The binder covered a surface of a restriction endonuclease domain-containing protein from Hadarchaeum yellowstonense, made up of β-strands, adjoining loops and part of a helix. All structures and binding outcomes described here were computed, and none came from an assay.

Target sequence: MRILLEVVVRESAFAELPEYRLWDEDGRRVLAVVQIPRSEQRSPLADALLSLPYLFNQFASAGVKEVGWKGYIPSGRLRPASAWLLYGEVREPDLAEARAKALDIARSNGIRLDPDPAEGKVGKLGELDLAGLLNSDNKTVQKDQSVRSRLK

Starting minibinder, 72 residues: SVIIFIIYGANGQSLGFPIYEEPEYRDYTVKAIREVLENLKDEPKYRRIVVETALEFITNPELRERVRKLLD

Predicted structure:
């Protein structure tokens, strides 16, 4: 089974709530949502990163074999938040450890990850990185429409 | 249909429930959510999170209202 991983930070009356959304392989329908616990001392994306081992254990149990990336690419970025959890720079040792545990679970269970969507754009081609930045602002409208249509 | 999982508690406990909006499955959906809320009776924050998360994926107005009332 192939799924696309999206990470969304949703506003609630009491907090910003990170969640994983698991899409079908065509990106047309949300199959599952995983709400992520908030630590209150960390950003919502840091909390999402800390929960990655749990998510990958669920992938292994559900027979997920391939994981791709889905989601809005923020202005000035080359990755959606889901891909950032796996490929983004992380300096904090406990966040790096959580990612490493999730990658070990993926390897042990034959779960393949799509490559980094930013590969070869940031480190090799500064001009391409600038062009990517200038083009990323087009995603806001598609994000809103995409979320609603994918629920159906 | 969509399946919703909530991770909660210090040990990463989780609960899950499906959302079916078809008329013949709406009672089942409400019952499944109610059972999750019973398991969270001592967790008022997570009870609210369950209902808010479910409401993100329910479009039918009558089903939305039935689910919203489960917090009462």
């Amino acid at each position: 089974m192939r799924i696309l991983l999206e990470v969304v930070v949703r506003e609630s009356a009491f907090a910003e709530l990170p969640e994983y959304r698991l899409w079908d392989e065509d990106g047309r329908r949300v199959l599952a949502v995983v709400q992520i616990p908030r630590s209150e001392q960390r950003s919502p994306l840091a909390d999402a990163l800390l929960s990655l081992p749990y998510l990958f254990n669920q992938f292994a149990s559900a027979g997920v074999k391939e994981v791709g990336w889905k989601g809005y690419i923020p202005s000035g970025r080359l990755r959606p938040a889901s891909a950032w959890l796996l490929y983004g720079e992380v300096r904090e040792p406990d966040l790096a450890e959580a990612r490493a545990k999730a990658l070990d679970i993926a390897r042990s269970n034959g779960i393949r990850l799509d490559p980094d969507p930013a590969e070869g754009k940031v480190g090799k081609l500064g001009e391409l990185d600038l062009a990517g930045l200038l083009n990323s602002d087009n995603k806001t409208v598609q994000k809103d429409q995409s979320v609603r249509s994918r629920l159906k | 249909s969509v399946i919703i999982f909530i991770i909660y508690g210090a040990n990463g406990q989780s609960l899950g429930f499906p959302i079916y909006e078809e008329p013949e499955y709406r009672d089942y959906t409400v019952k499944a959510i109610r059972e999750v809320l019973e398991n969270l009776k001592d967790e008022p924050k997570y009870r609210r999170i369950v209902v808010e998360t479910a409401l993100e994926f329910i479009t039918n107005p009558e089903l939305r209202e039935r689910v919203r009332k489960l917090l009462d």

The starting design, which had no reliably modelled pose, was the first reference. Each design was built from the current reference and compared with it.

## Design 1: S14K/Y46S

S14K altered the binder's second strand and Y46S its second helix, where neither original residue had assignable contacts. Following these edits, predicted binding was essentially unaltered. The pose remained undefined, and neither edit was kept.

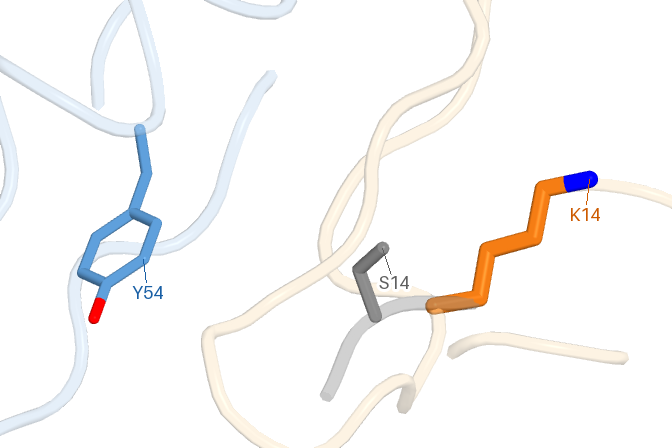
S14K near target Tyr54, with the old side chain gray, the new one orange and target residues blue. In every panel, a dashed line is a polar contact in that particular model; the text goes by what most predictions agree on, which may be fewer bonds.

## Design 2: S1D/F57Y

S1D changed the binder's N-terminus and F57Y its second helix, again without known prior contacts. The pair improved predicted binding and became the reference. In the pose that emerged, Tyr57 hydrogen-bonded to target Glu19 and Arg21 and rested on Val33, while Asp1 only grazed the target. The added hydroxyl plausibly anchored the helix, although neither edit was tested alone.

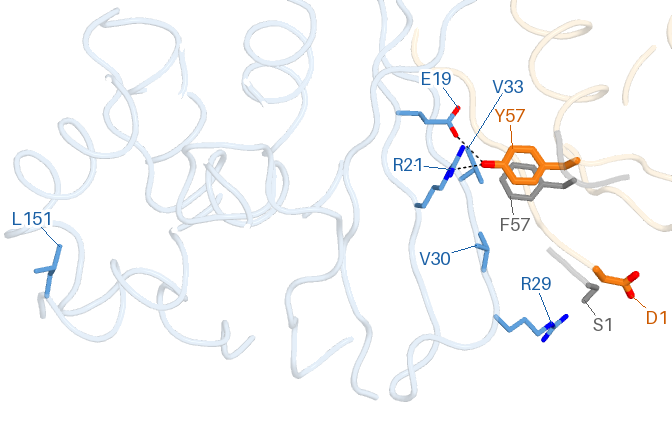
S1D/F57Y with target Glu19, Arg21, Arg29, Val30 and Val33.

## Design 3: F5L

Phe5, in the binder's first strand, formed backbone hydrogen bonds with target Val33 and Gln35 and lay against Val34. With F5L, predicted affinity fell sharply. No dependable pose remained. Leucine can form the same backbone bonds, so this reference may have relied on the ring's bulk.

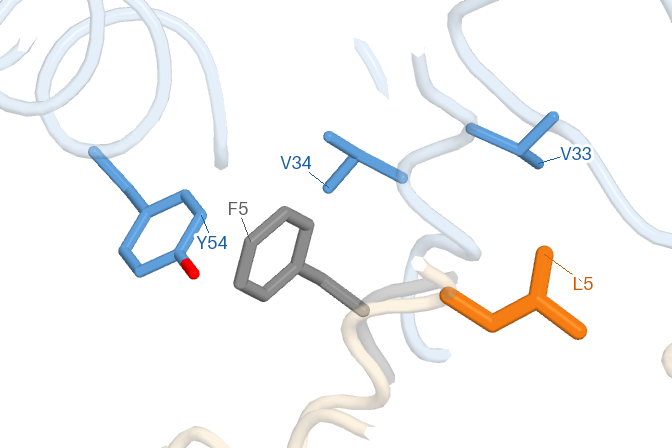
F5L overlaid on the earlier pose, beside target Val33, Val34 and Tyr54.

## Design 4: E52L

Glu52, in the binder's second helix, hydrogen-bonded to target Ser12 and contacted Phe14. E52L left a much weaker predicted binder. The pose became uncertain, perhaps because leucine offered nothing to the polar groups of this target loop.

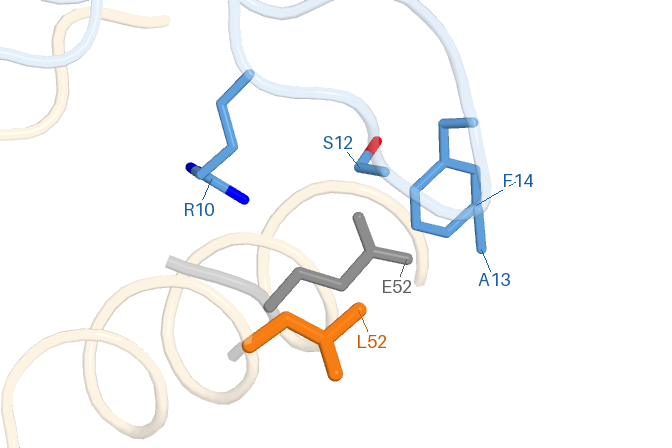
E52L with target Arg10, Ser12, Ala13 and Phe14.

## Design 5: E52D/E56Y

E52D shortened the same glutamate, while E56Y replaced one that lay against target Arg10 a helical turn away. The predictions placed this design above the reference, which it replaced. Asp52 formed a salt bridge with target Arg10 and still touched Phe14, and Tyr56 contacted Arg10 and Arg148. Binder Ile4 also reached target Val33. A carboxylate and an aromatic face probably suited the charged, flat end of arginine together.

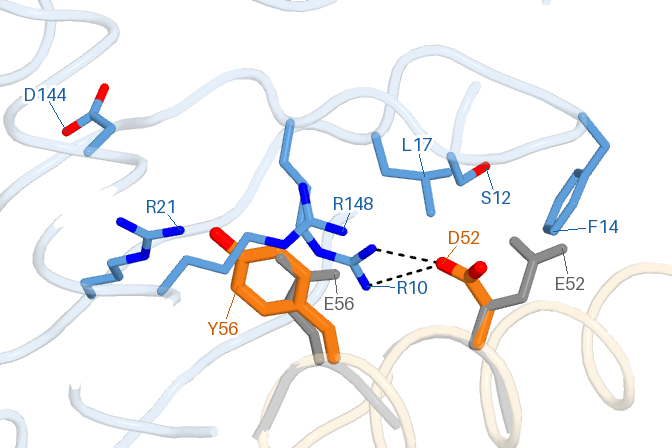
E52D/E56Y with target Arg10, Ser12, Phe14 and Arg148.

## Design 6: K45Y/Y56L

In the binder's second helix, Lys45 hydrogen-bonded to the backbone of target Arg38, and Tyr56 lay on Arg10 and Arg148. With K45Y/Y56L applied, expected binding was greatly reduced. Tyr45 touched target Phe14 instead, and Leu56 retained only Arg10. The binder shifted, losing the Asp52 salt bridge and Thr53's hydrogen bond to target Gln35. Either edit could have unseated the helix.

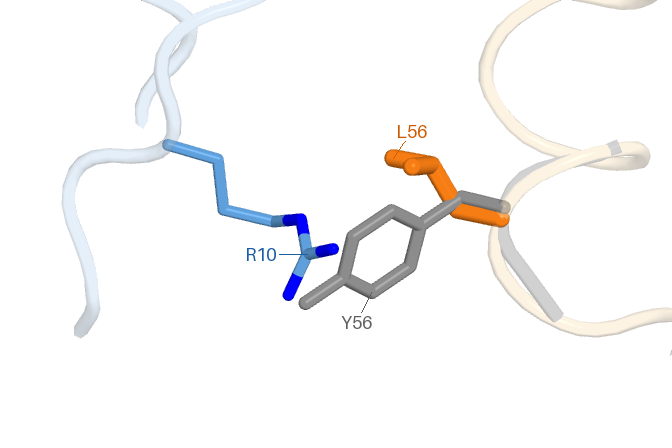
Y56L beside target Arg10.

## Design 7: F5D/S14I

Binder Phe5 paired with the target strand and touched Val34, while Ser14 hydrogen-bonded to target Tyr54. Following F5D/S14I, predicted binding dropped steeply. No pose could be trusted. A charge beside valine and the loss of serine's hydroxyl were both plausible causes.

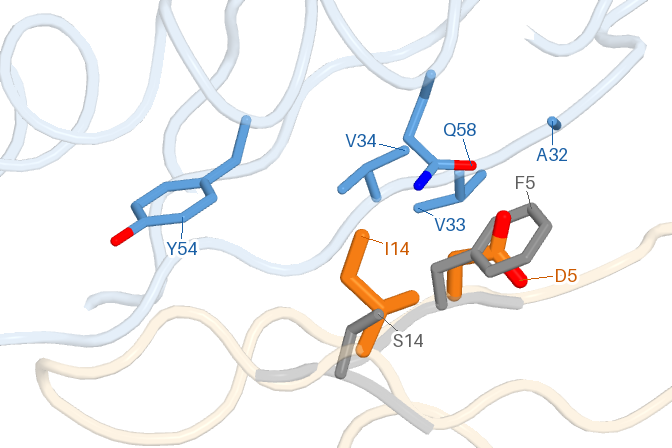
F5D/S14I with target Ala32, Val33, Val34, Tyr54 and Gln58.

## Design 8: T59K

Thr59, in a binder loop, only brushed target Arg150 and Lys152. T59K did essentially nothing to predicted binding and was not kept. Lys59 found no lasting partner, suggesting a peripheral position.

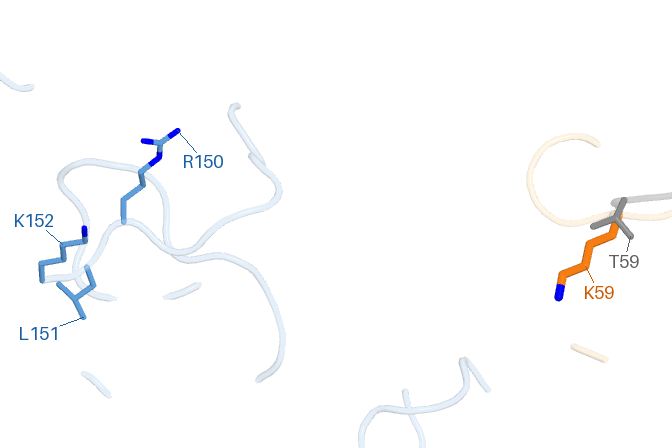
T59K near target Arg150, Leu151 and Lys152.

## Design 9: I7P/N11G/Y28E

Ile7, in the binder's first strand, contacted target Val34, Pro37 and Tyr54 and formed a backbone hydrogen bond with Gln35. Asn11, in a loop, and Tyr28, in the first helix, had no persistent target contacts. With I7P/N11G/Y28E, predicted affinity rose, and all three edits entered the reference.

Pro7, lacking an amide hydrogen, gave up the backbone bond but nestled against target Val34, Ile36 and Tyr54. The pose moved, bringing binder Ile49 onto target Pro37, and binder Tyr20 and Tyr25 onto Arg150. Proline may have fitted this nonpolar patch well, though Gly11 and Glu28, still without steady contacts, could have acted through the fold.

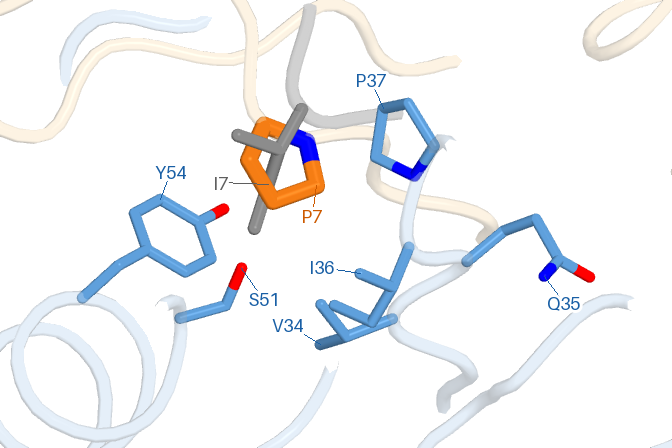
I7P with target Val34, Gln35, Ile36, Pro37 and Tyr54.

## Design 10: I4F/P7N/V36P

In the binder's first strand, Ile4 touched target Val33 and Pro7 touched Val34, Ile36 and Tyr54, while Val36 in the first helix met target Thr140. I4F/P7N/V36P left a far poorer predicted binder. It had no reliable pose. Crowding by phenylalanine, a polar amide on a nonpolar patch or a proline-disrupted helix could each have been responsible.

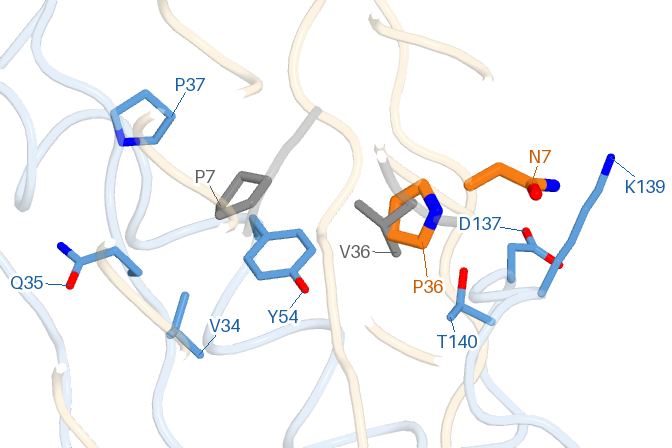
P7N and V36P overlaid on the earlier pose, with target Val34, Pro37, Tyr54 and Thr140.

## Design 11: Y56E

Y56E restored the original glutamate where binder Tyr56 lay against target Arg10. The predictions placed it far below the reference. Glu56 formed a salt bridge with Arg10, yet the binder shifted and its Tyr20 and Tyr25 left target Arg150. This single edit suggested that tyrosine's broad ring served the position better than an additional charge pair.

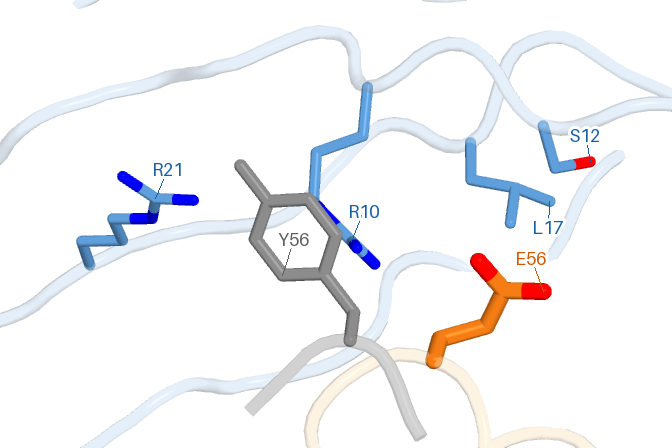
Y56E with target Arg10, Ser12, Leu17 and Arg21.

## Design 12: V2H/I6D/E28R

In the binder's first strand, Val2 contacted target Ala32 and Ile6 contacted Pro37, whereas Glu28 had no steady partner. With V2H/I6D/E28R applied, expected binding was severely reduced. The model no longer settled on a pose. Polar side chains probably matched these nonpolar partners poorly, although the edits were not separated.

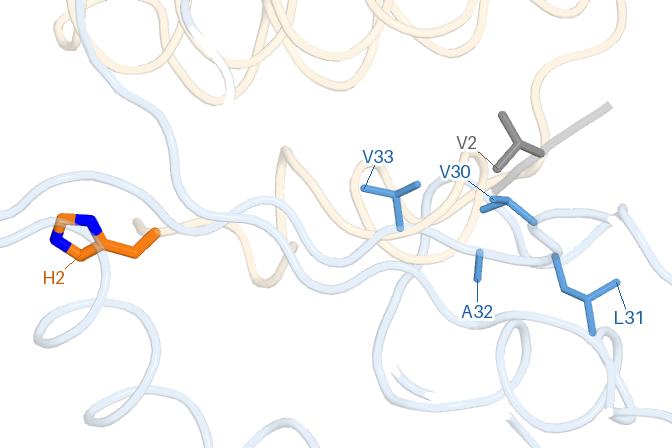
V2H overlaid on the earlier pose, with target Val30, Leu31, Ala32 and Val33.

## Design 13: Y25N/D52N/Y56F

Binder Tyr25, in a loop, touched target Arg150, while Asp52 formed the salt bridge with Arg10 and Tyr56 lay against it. Following Y25N/D52N/Y56F, predicted binding was much weaker. Neither asparagine held a target contact in the shifted pose, but Phe56 stayed on Arg10. Neutralizing Asp52 was a likely cause, consistent with E52L, though the other edits may have contributed.

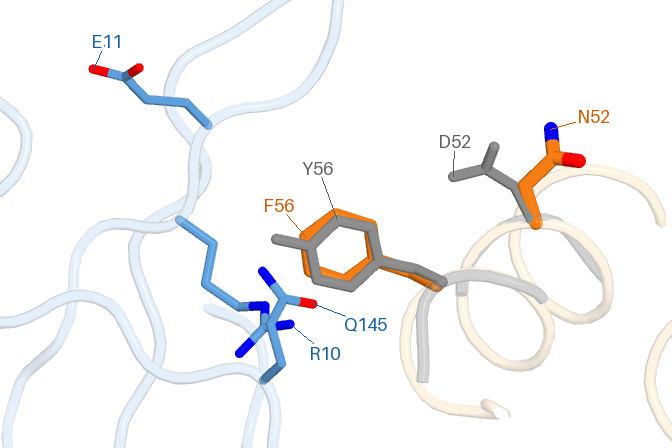
D52N and Y56F with target Arg10, Glu11 and Gln145.

## Design 14: F5L

In the current reference, binder Phe5 contacted target Ala32, Val34, Leu133 and Asn138, alongside its backbone bonds to Val33 and Gln35. Here F5L improved predicted binding, giving a new reference. The pose shifted, and Leu5 kept those bonds but packed only against Val34, while binder Tyr20 left target Arg150.

These losses did not explain the gain. Since the same edit had been damaging in design 3, the intervening edits may have supported a pose that accommodated a smaller side chain better.

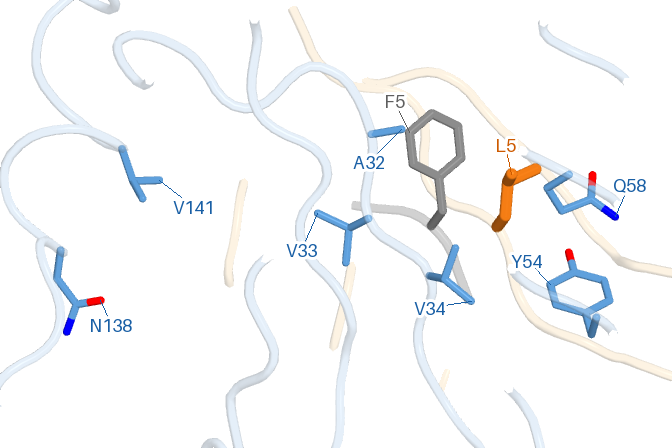
F5L with target Ala32, Val33, Val34 and Asn138.

## Design 15: D1N/I3E

Binder Asp1 lightly touched target Val30 and Leu31, and Ile3 paired its backbone with Leu31 and Val33. With D1N/I3E, predicted affinity fell markedly. Asn1 still grazed Val30, and Glu3 kept the pairing and touched Ala32. However, the binder moved, breaking the contacts of its Ile6, Pro7 and Lys45 with target Pro37, Ile36 and Arg38, respectively. Glutamate, less suited to strands than isoleucine, may have disturbed the alignment.

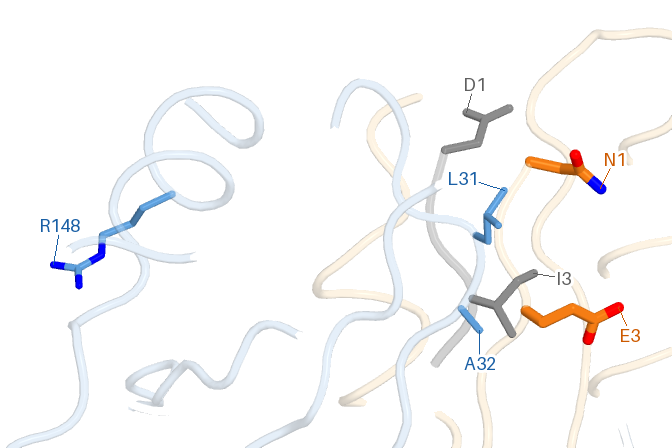
D1N/I3E with target Leu31, Ala32 and Arg148.

## Design 16: E24W/I49V

Glu24, in a binder loop, had no stable target contact, while Ile49 in the second helix packed against target Phe14 and Pro37. E24W/I49V left a much weaker predicted binder. Trp24 found no partner, Val49 only skimmed target Phe14 and Gln35, and the shifted pose lost the bond from binder Lys45 to target Arg38. Valine was probably too short, although a tryptophan effect could not be excluded.

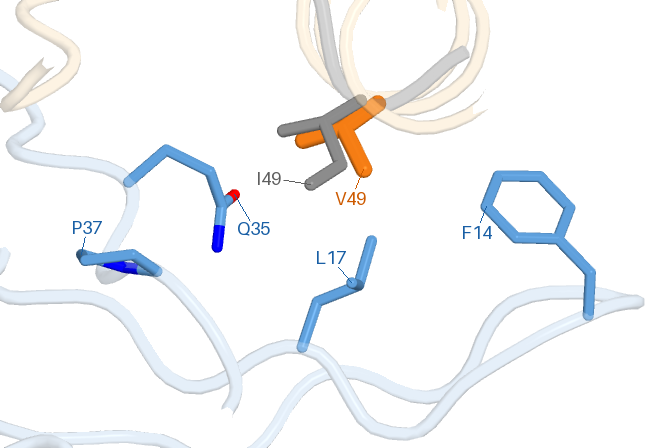
I49V with target Phe14, Leu17, Gln35 and Pro37.

## Design 17: Y8F/Y56E

Binder Tyr8, in a loop, lacked consistent target contacts, while Tyr56 still rested on target Arg10. The predictions placed Y8F/Y56E far below the reference. No reliable pose was found. Design 11 pointed to Y56E as the likelier cause, leaving the effect of Y8F unresolved.

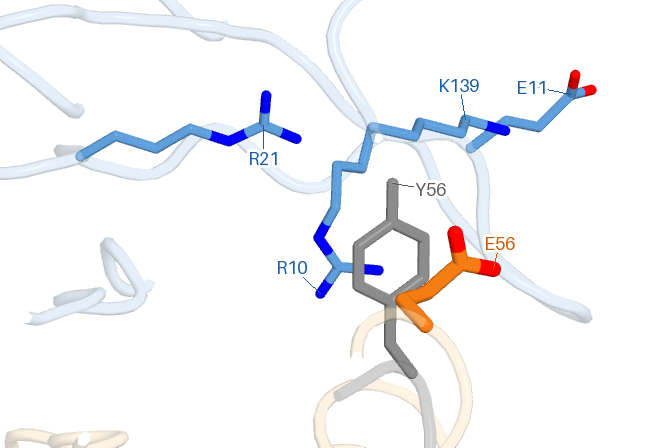
Y56E with target Arg10, Glu11, Arg21 and Lys139.

## The resulting interface

Design 14 was the best overall, carrying S1D/F5L/I7P/N11G/Y28E/E52D/E56Y/F57Y. Its interface was modelled with confidence, and its predicted binding was far better than that of the starting design.

Final sequence: DVIILIPYGAGGQSLGFPIYEEPEYRDETVKAIREVLENLKDEPKYRRIVVDTALYYITNPELRERVRKLLD

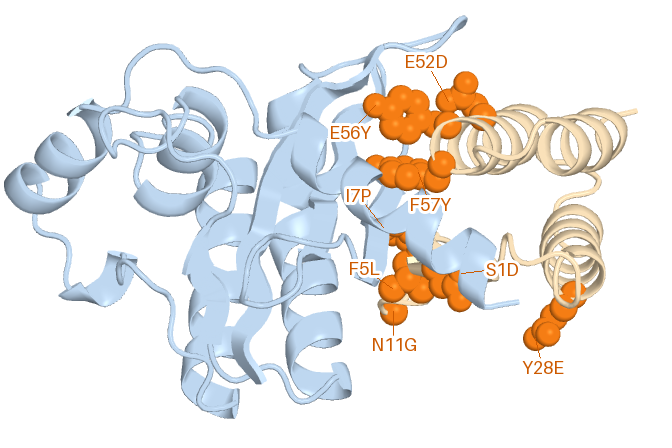
The final complex, with the target pale blue, the binder pale orange and side chains differing from the start as orange spheres.

The predictions favored a nonpolar binder strand, from Val2 to Pro7, with the backbones of Ile3 and Leu5 paired to target Leu31, Val33 and Gln35. Pro7 covered target Val34, Ile36 and Tyr54, and binder Ser14 offered Tyr54 a hydroxyl. Position 5 suited a hydrophobic residue whose preferred size depended on the other edits.

On the second helix, they favored an acid at position 52 and tyrosine at 56 against target Arg10, with Tyr57 hydrogen-bonding to target Glu19 and Arg21. Binder Ile49 supplied nonpolar bulk against target Phe14 and Pro37, while binder Lys45 and Thr53 bonded to the target's Arg38 backbone and Gln35, respectively.

They disfavored leucine at position 52 and glutamate at 56. On the less direct evidence of combined edits, they also argued against polar or charged residues in the first strand, asparagine at 52, a shorter side chain at 49 and proline within the first helix.